# Editing a minibinder against a Thermotogales cyclic nucleotide-binding protein

The target, a cyclic nucleotide-binding protein from Thermotogales: METLEFEDGYKIIENGKQEPYVYIIKSGKVKVSLGTYEALLSEELPDVFGLEALIDEPYTETCIAVGNVKVIRCEKSEFKDIYVKTEVGKEALKSFMRRTAKALGWI

The starting design, an 87-residue minibinder: SKEEVKKLKERVKEFIKENSSHPEELLKVLDEVDDEVIEKILNFSPKTQMLKLLQVVAFKLMKRTKDEEIVKEIAEEILDLFLKIKS

The predicted pose of the binder on its target:
């Protein structure tokens, strides 16, 4: 796994692309879009994106850096190890599930 | 369609029964998910449908408690389920 930094406007993942990476936000903000749904993710409730990689499927969201962003980039086996070892990983997964429910019409 | 919604729910129910250590609460919450939400999920591939519906179920279950340790236990269970998803 790697810690990466991105500048404003960088497209970290793109809807329809298939890559083996899951991302956890360490600092900064990320704009997420799925169709007409948009959300702004941050390190305050640290979020994860790109979870479709866990099941070898294309991404369903496009995620773009807003300002300077630092992330942890993981493959699926590494993501499980990080999650069980850190409180940050657990909070990120919870936040991701909430966002998915919102995107599908929970609110 | 109503038939596709029913088939997806049954597929996810069987998955939960086969792979979860504590299926009762997940199954109960799955029955509470609105068909309108499940209809939106049908626009994805079969594997992604499993992922998305399990995320909705997990979130609904997490909302039923204020205990952070229980929420973390649900997150761990759901991650383990995600890693078992197959077409």
């Amino acid at each position: 796994m790697e810690t990466l930094e991105f500048e404003d406007g960088y497209k970290i993942i793109e809807n329809g692309k298939q890559e083996p990476y899951v991302y956890i936000i360490k600092s900064g903000k990320v704009k997420v879009s799925l169709g007409t749904y948009e959300a702004l993710l941050s390190e305050e409730l640290p979020d994860v994106f790109g979870l479709e990689a866990l099941i070898d499927e294309p991404y369903t969201e496009t995620c773009i850096a807003v300002g300077n962003v630092k992330v942890i980039r993981c493959e699926k086996s590494e993501f499980k190890d990080i999650y069980v070892k850190t409180e940050v990983g657990k909070e990120a997964l919870k936040s991701f599930m909430r966002r998915t429910a919102k995107a599908l019409g929970w609110i | 369609s109503k038939e596709e919604v029913k088939k997806l729910k049954e597929r996810v129910k069987e998955f939960i029964k086969e792979n979860s250590s504590h299926p009762e609460e997940l199954l109960k919450v799955l029955d509470e998910v609105d068909d309108e939400v499940i209809e939106k999920i049908l626009n994805f591939s079969p594997k992604t449908q499993m992922l998305k519906l399990l995320q909705v179920v997990a979130f609904k279950l997490m909302k039923r408690t204020k205990d952070e340790e229980i929420v973390k236990e649900i997150a761990e269970e759901i991650l383990d389920l995600f890693l078992k998803i197959k077409s």

The site centres on a target helix bearing Phe96, Met97, Thr100 and Leu104, followed by a loop with Trp106. Target Glu52, Ile55, Glu57 and Thr60 form a partly polar flank, and target Phe79, Lys80 and Tyr83 form another patch. The binder meets the site mainly through helices 4 and 5.

Nothing here is measured: the structures are predictions, and every outcome is computed from them. Each trial edits the incumbent, the best design so far. Residues belong to the binder unless labelled as the target's.

## 1. M62V+V71F+I85V

Met62 in helix 4 rests against target Lys94 and Met97, Val71 in helix 5 grazes target Lys94, and Ile85 in the tail contacts target Ile55. The predicted effect is negative. Phe71 packs against target Lys94, but Val62 loses steady contact, Val85 keeps little, and Gln55 loses its hydrogen bond to target Thr100. The losses probably outweigh the gain, though no single edit can be blamed.

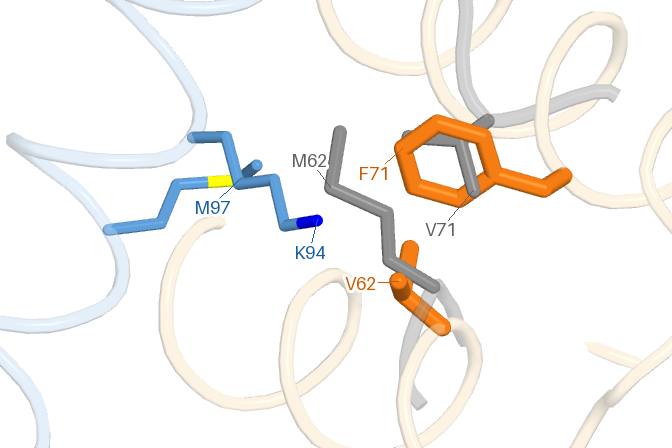
V71F and M62V near target Lys94 and Met97, with old side chains gray, new ones orange and target residues blue. Throughout, dashed lines are the polar contacts of just the one model drawn; the description keeps to bonds found in a majority of the models.

## 2. L51M+K72R+I85V

Leu51 in helix 4 touches target Glu52 and Ile55, Lys72 in helix 5 contacts target Glu87 and Lys90, and Ile85 meets target Ile55. The modelled interface holds steady, and the incumbent stays. Met51 additionally reaches target Leu51, Arg72 preserves a salt bridge to target Glu87, and Val85 keeps its contact. Glu76 loses its salt bridge to target Lys90, so small changes may cancel.

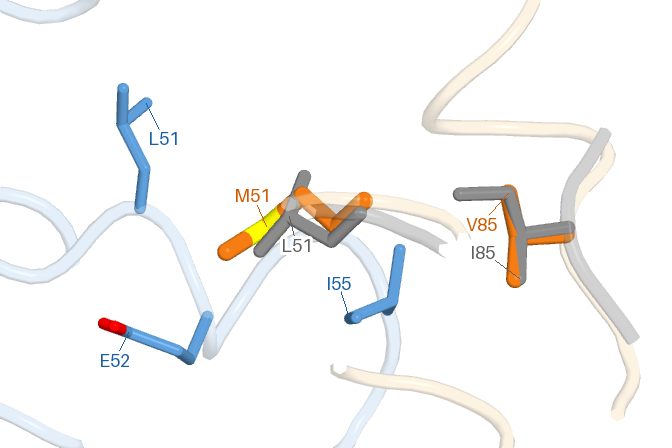
L51M and I85V beside target Leu51, Glu52 and Ile55.

## 3. I85S

Ile85, lying against target Ile55, becomes a small polar serine. The modelled interface deteriorates, and the binder can no longer be placed reliably. A hydrophobic side chain here may help seat the tail.

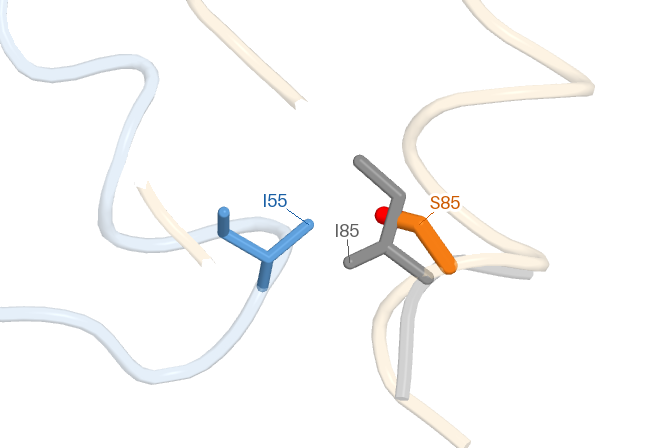
I85S with target Ile55.

## 4. K60F

Lys60 in helix 4 has no consistent partner on the target. The predicted effect is neutral, and the edit is dropped. Phe60 and Val33 both gain contact with target Trp106, perhaps offset by Glu76 parting from target Lys90.

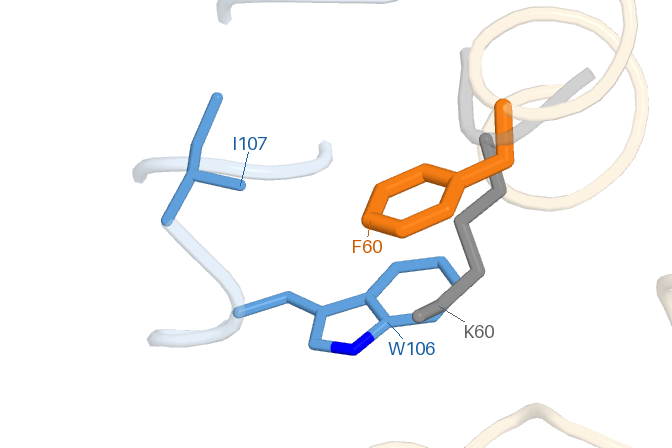
K60F near target Trp106 and Ile107.

## 5. L51Y

Leu51, against target Glu52 and Ile55, becomes tyrosine. The modelled interface improves greatly, making this the incumbent. Tyr51 keeps those partners, adds target Leu51 and Phe96, and hydrogen-bonds to the backbone of target Leu51. A broad ring tipped with a hydroxyl probably suits this spot by supplying both packing and a polar anchor, which neither leucine nor methionine can do.

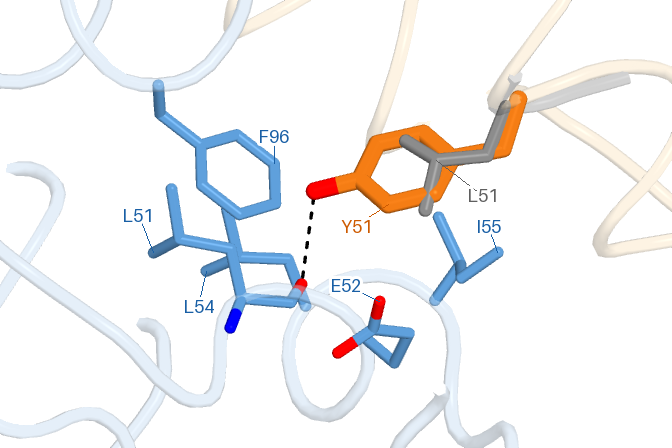
L51Y among target Leu51, Glu52, Ile55 and Phe96.

## 6. D34E+F44M

Both positions lie in loops, Asp34 against target Trp106 and Phe44 against target Thr60. Together the edits have a negative predicted effect. Glu34 only brushes its partner, Met44 makes no lasting contact, and the Tyr51 hydrogen bond shifts to the backbone of target Glu52. Flexible methionine may replace the rigid ring poorly, but this trial cannot separate the edits.

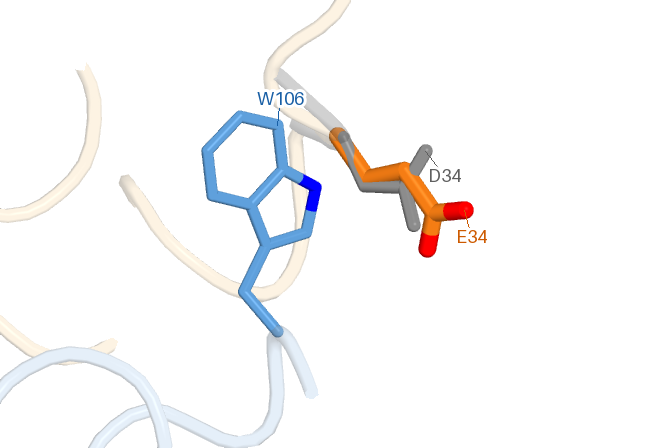
D34E beside target Trp106.

## 7. I78V

Ile78 in helix 5 lightly touches target Leu93 and Met97. With the shorter valine, the modelled interface deteriorates. Val78 actually packs against target Met97, so its own contacts do not explain the result. The Tyr51 hydrogen bond again moves to target Glu52, possibly reflecting a change in seating.

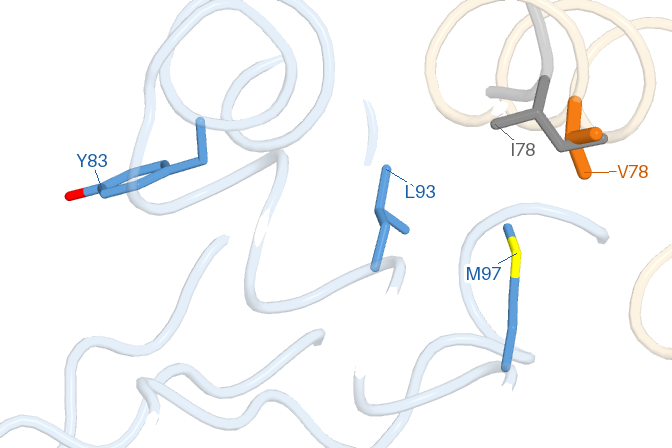
I78V near target Tyr83, Leu93 and Met97.

## 8. A58I

Ala58 in helix 4 scarcely reaches target Met97. The predicted effect is positive, and the edit joins the incumbent. Ile58 now presses against that methionine, as does Ile78, while Leu79 gains target Leu54. The larger hydrophobic side chain probably fills space that alanine leaves empty.

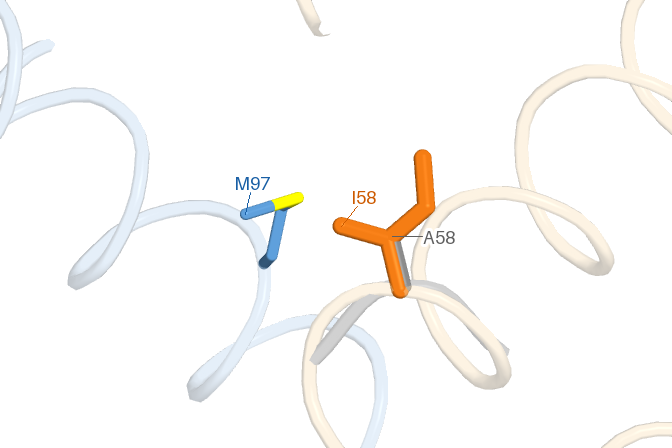
A58I beside target Met97.

## 9. S45D+A75V+E76D

Loop residue Ser45 hydrogen-bonds to target Glu57. In helix 5, the Ala75 backbone hydrogen-bonds to target Tyr83, and Glu76 skims target Tyr83 and Lys90. The modelled interface deteriorates sharply. Val75 adds packing and Asp76 forms a salt bridge with target Lys90, but Asp45 puts a negative charge beside target Glu57. Trading a hydrogen bond for repulsion is a plausible cause, though it is not tested alone.

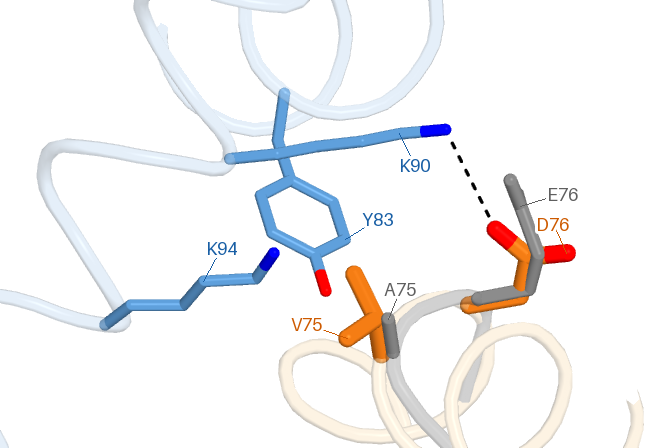
A75V and E76D near target Tyr83, Lys90 and Lys94.

## 10. E32K+Q55R

Glu32 in helix 2 grazes target Trp106. Gln55 in helix 4 nestles among target Phe96, Met97 and Thr100, hydrogen-bonding to the threonine. The predicted effect is strongly negative, with no reliable placement of the binder. A long, charged arginine may be hard to bury so centrally, although the charge reversal at position 32 could contribute.

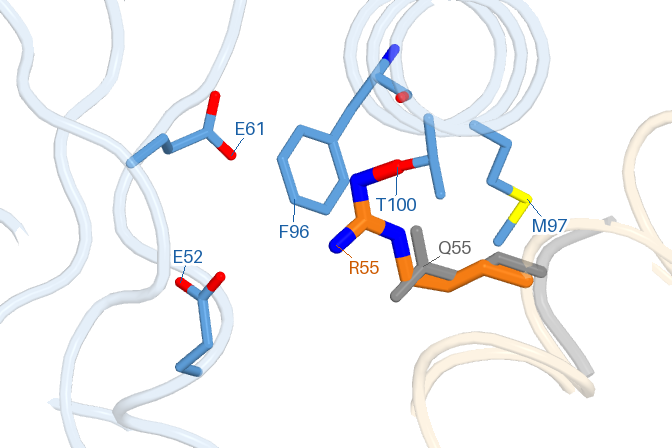
Q55R among target Glu52, Phe96, Met97 and Thr100.

## 11. A75Q+E76D

Ala75 holds target Tyr83 through its backbone, while Glu76 has only glancing contact with target Tyr83 and Lys90. The modelled interface improves, and both edits are carried forward. Gln75 keeps the backbone hydrogen bond and lies against target Lys90, which Asp76 hardly touches. Glutamine's reach may help, but the credit belongs to the pair.

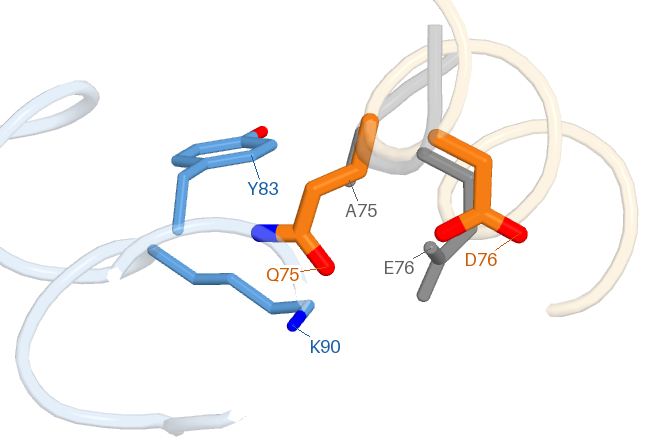
A75Q and E76D beside target Tyr83 and Lys90.

## 12. E32R+S45E+K52L

Glu32 brushes target Trp106, and Ser45 hydrogen-bonds to target Glu57. Lys52 in helix 4 hydrogen-bonds to target Thr60 and touches target Thr100. A large negative effect is predicted. Arg32 remains marginal, while Glu45 and Leu52 lose the hydrogen bonds and keep only faint contact. Neither side chain is a donor, which this polar flank appears to need.

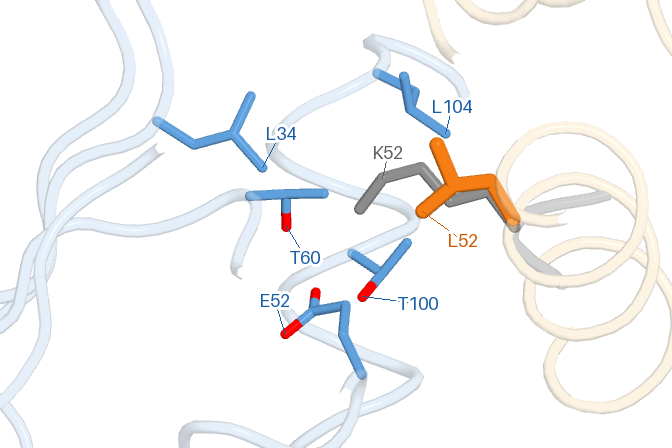
K52L near target Glu52, Thr60, Thr100 and Leu104.

## 13. D34E

Asp34, in its loop against target Trp106, is now lengthened alone. The modelled interface is essentially unchanged, and the incumbent stays. Glu34 again loosens that contact, apparently at little cost. This points to F44M, alone or in combination, as the problem in trial 6.

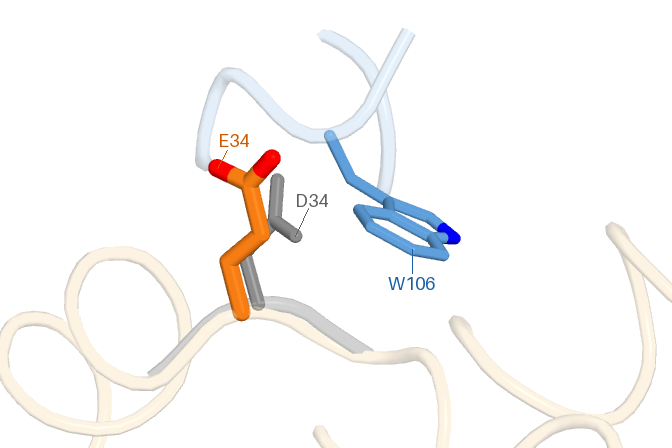
D34E with target Trp106.

## 14. Q55I+F59S+L79V

Gln55 hydrogen-bonds to target Thr100. One turn along, Phe59 covers target Lys94, Met97, Arg98 and Ile107, while Leu79 in helix 5 meets target Leu54, Phe79, Lys80 and Tyr83. The predicted effect is negative. Ile55 keeps the packing without the hydrogen bond, Ser59 trades packing for a bond to the backbone of target Met97, and Val79 retains only target Phe79 and Lys80. Any of these losses could matter.

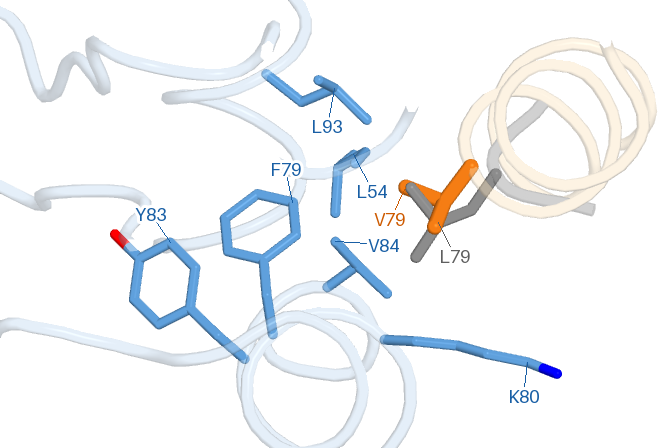
L79V among target Leu54, Phe79, Lys80 and Tyr83.

## 15. I41M+Q55Y

Ile41 in helix 3 contacts target Leu104, and Gln55 sits against target Phe96, Met97 and Thr100. The modelled interface deteriorates badly. Met41 keeps its partner, but Tyr55 leaves target Thr100 for Leu93, and Tyr51 loses both its packing and its hydrogen bond with target Leu51. The added ring may displace this neighbouring anchor, though I41M is not ruled out.

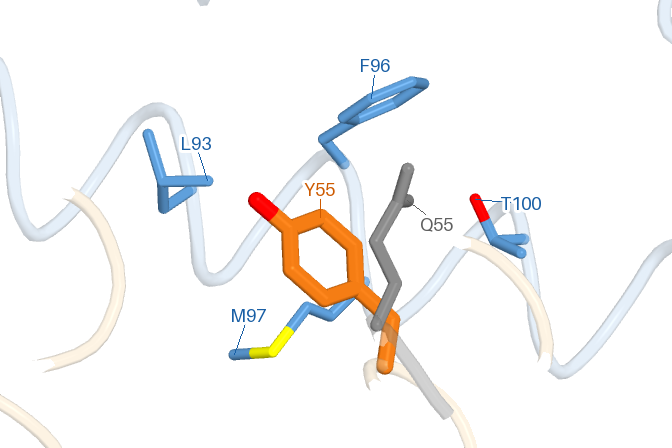
Q55Y near target Leu93, Phe96, Met97 and Thr100.

## 16. D34P+V56I+F59Y

Asp34 touches target Trp106, Val56 in helix 4 meets target Ala101 and Trp106, and Phe59 spans target Lys94, Met97, Arg98 and Ile107. The predicted effect is positive, so all three edits enter the incumbent. Pro34 and Tyr59 keep the old partners, while Ile56 adds target Thr100 and Leu104. Fuller packing and a stiffer loop might each help, but no edit is isolated.

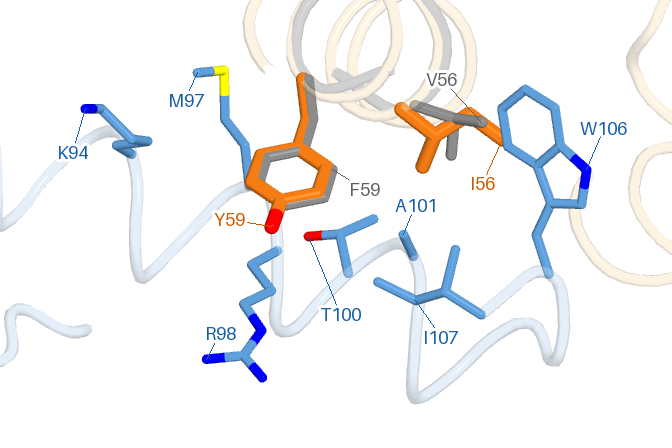
F59Y and V56I near target Met97, Arg98, Thr100, Ala101 and Trp106.

## 17. P34A+K47Y

Pro34 rests on target Trp106. Lys47 in helix 4 lies along target Ile55 and Glu57, hydrogen-bonding to the former's backbone. The predicted effect is neutral, and neither edit is kept. Ala34 makes little contact and Tyr47 retains only target Glu57. New hydrogen bonds from Lys86 to the backbone of target Ile55 and Asp56 may compensate.

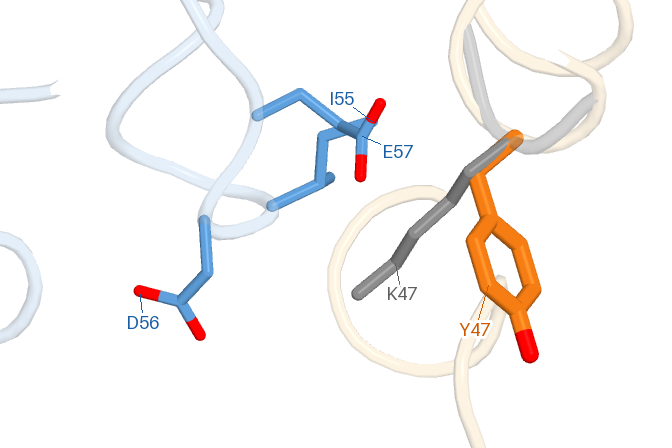
K47Y beside target Ile55, Asp56 and Glu57.

## 18. Y59E

Tyr59, spread across target Lys94, Met97, Arg98 and Ile107, becomes glutamate. The modelled interface stays about level, leaving the incumbent in place. Glu59 packs only against target Met97 and Arg98, but forms a salt bridge with the arginine. Charge pairing seems to make up for the lost ring.

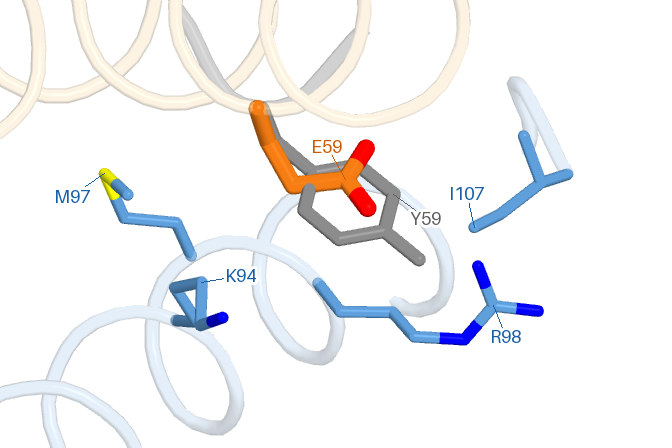
Y59E among target Lys94, Met97, Arg98 and Ile107.

## The best design and what the target wants

The best design comes from trial 16 and carries D34P+L51Y+V56I+A58I+F59Y+A75Q+E76D. Its modelled interface improves greatly on the start and is predicted with confidence.

Its sequence: SKEEVKKLKERVKEFIKENSSHPEELLKVLDEVPDEVIEKILNFSPKTQMYKLLQIVIYKLMKRTKDEEIVKEIQDEILDLFLKIKS

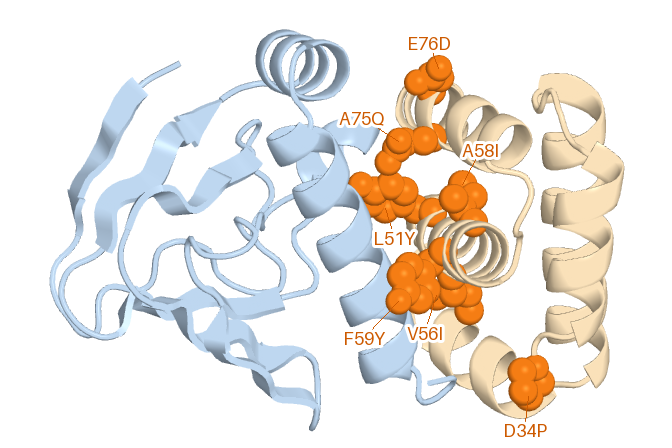
The final complex, with the target pale blue, the binder pale orange and side chains that differ from the start as orange spheres.

The predictions favor an interface built around helix 4. The clearest single gains are tyrosine at position 51, which packs while hydrogen-bonding to the target backbone, and isoleucine at 58, against target Met97. Between them, glutamine at 55 bonds to target Thr100. Every design replacing it fares worse, although each carries other edits too.

On the polar flank, the predictions favor donors such as Ser45 and Lys52, facing target Glu57 and Thr60. Hydrophobic bulk suits positions 78 and 85, and probably 44, 56 and 79. Gln75 and Asp76 are favored as a pair. Position 59 accepts either an aromatic ring or an acid paired with target Arg98, and position 34 is tolerant.

The models argue against acids beside target Glu57, bulky or charged replacements at 55, and changes that dislodge Tyr51. Extra contact at the rim, whether with target Trp106 or Lys90, does not by itself ensure better predicted binding.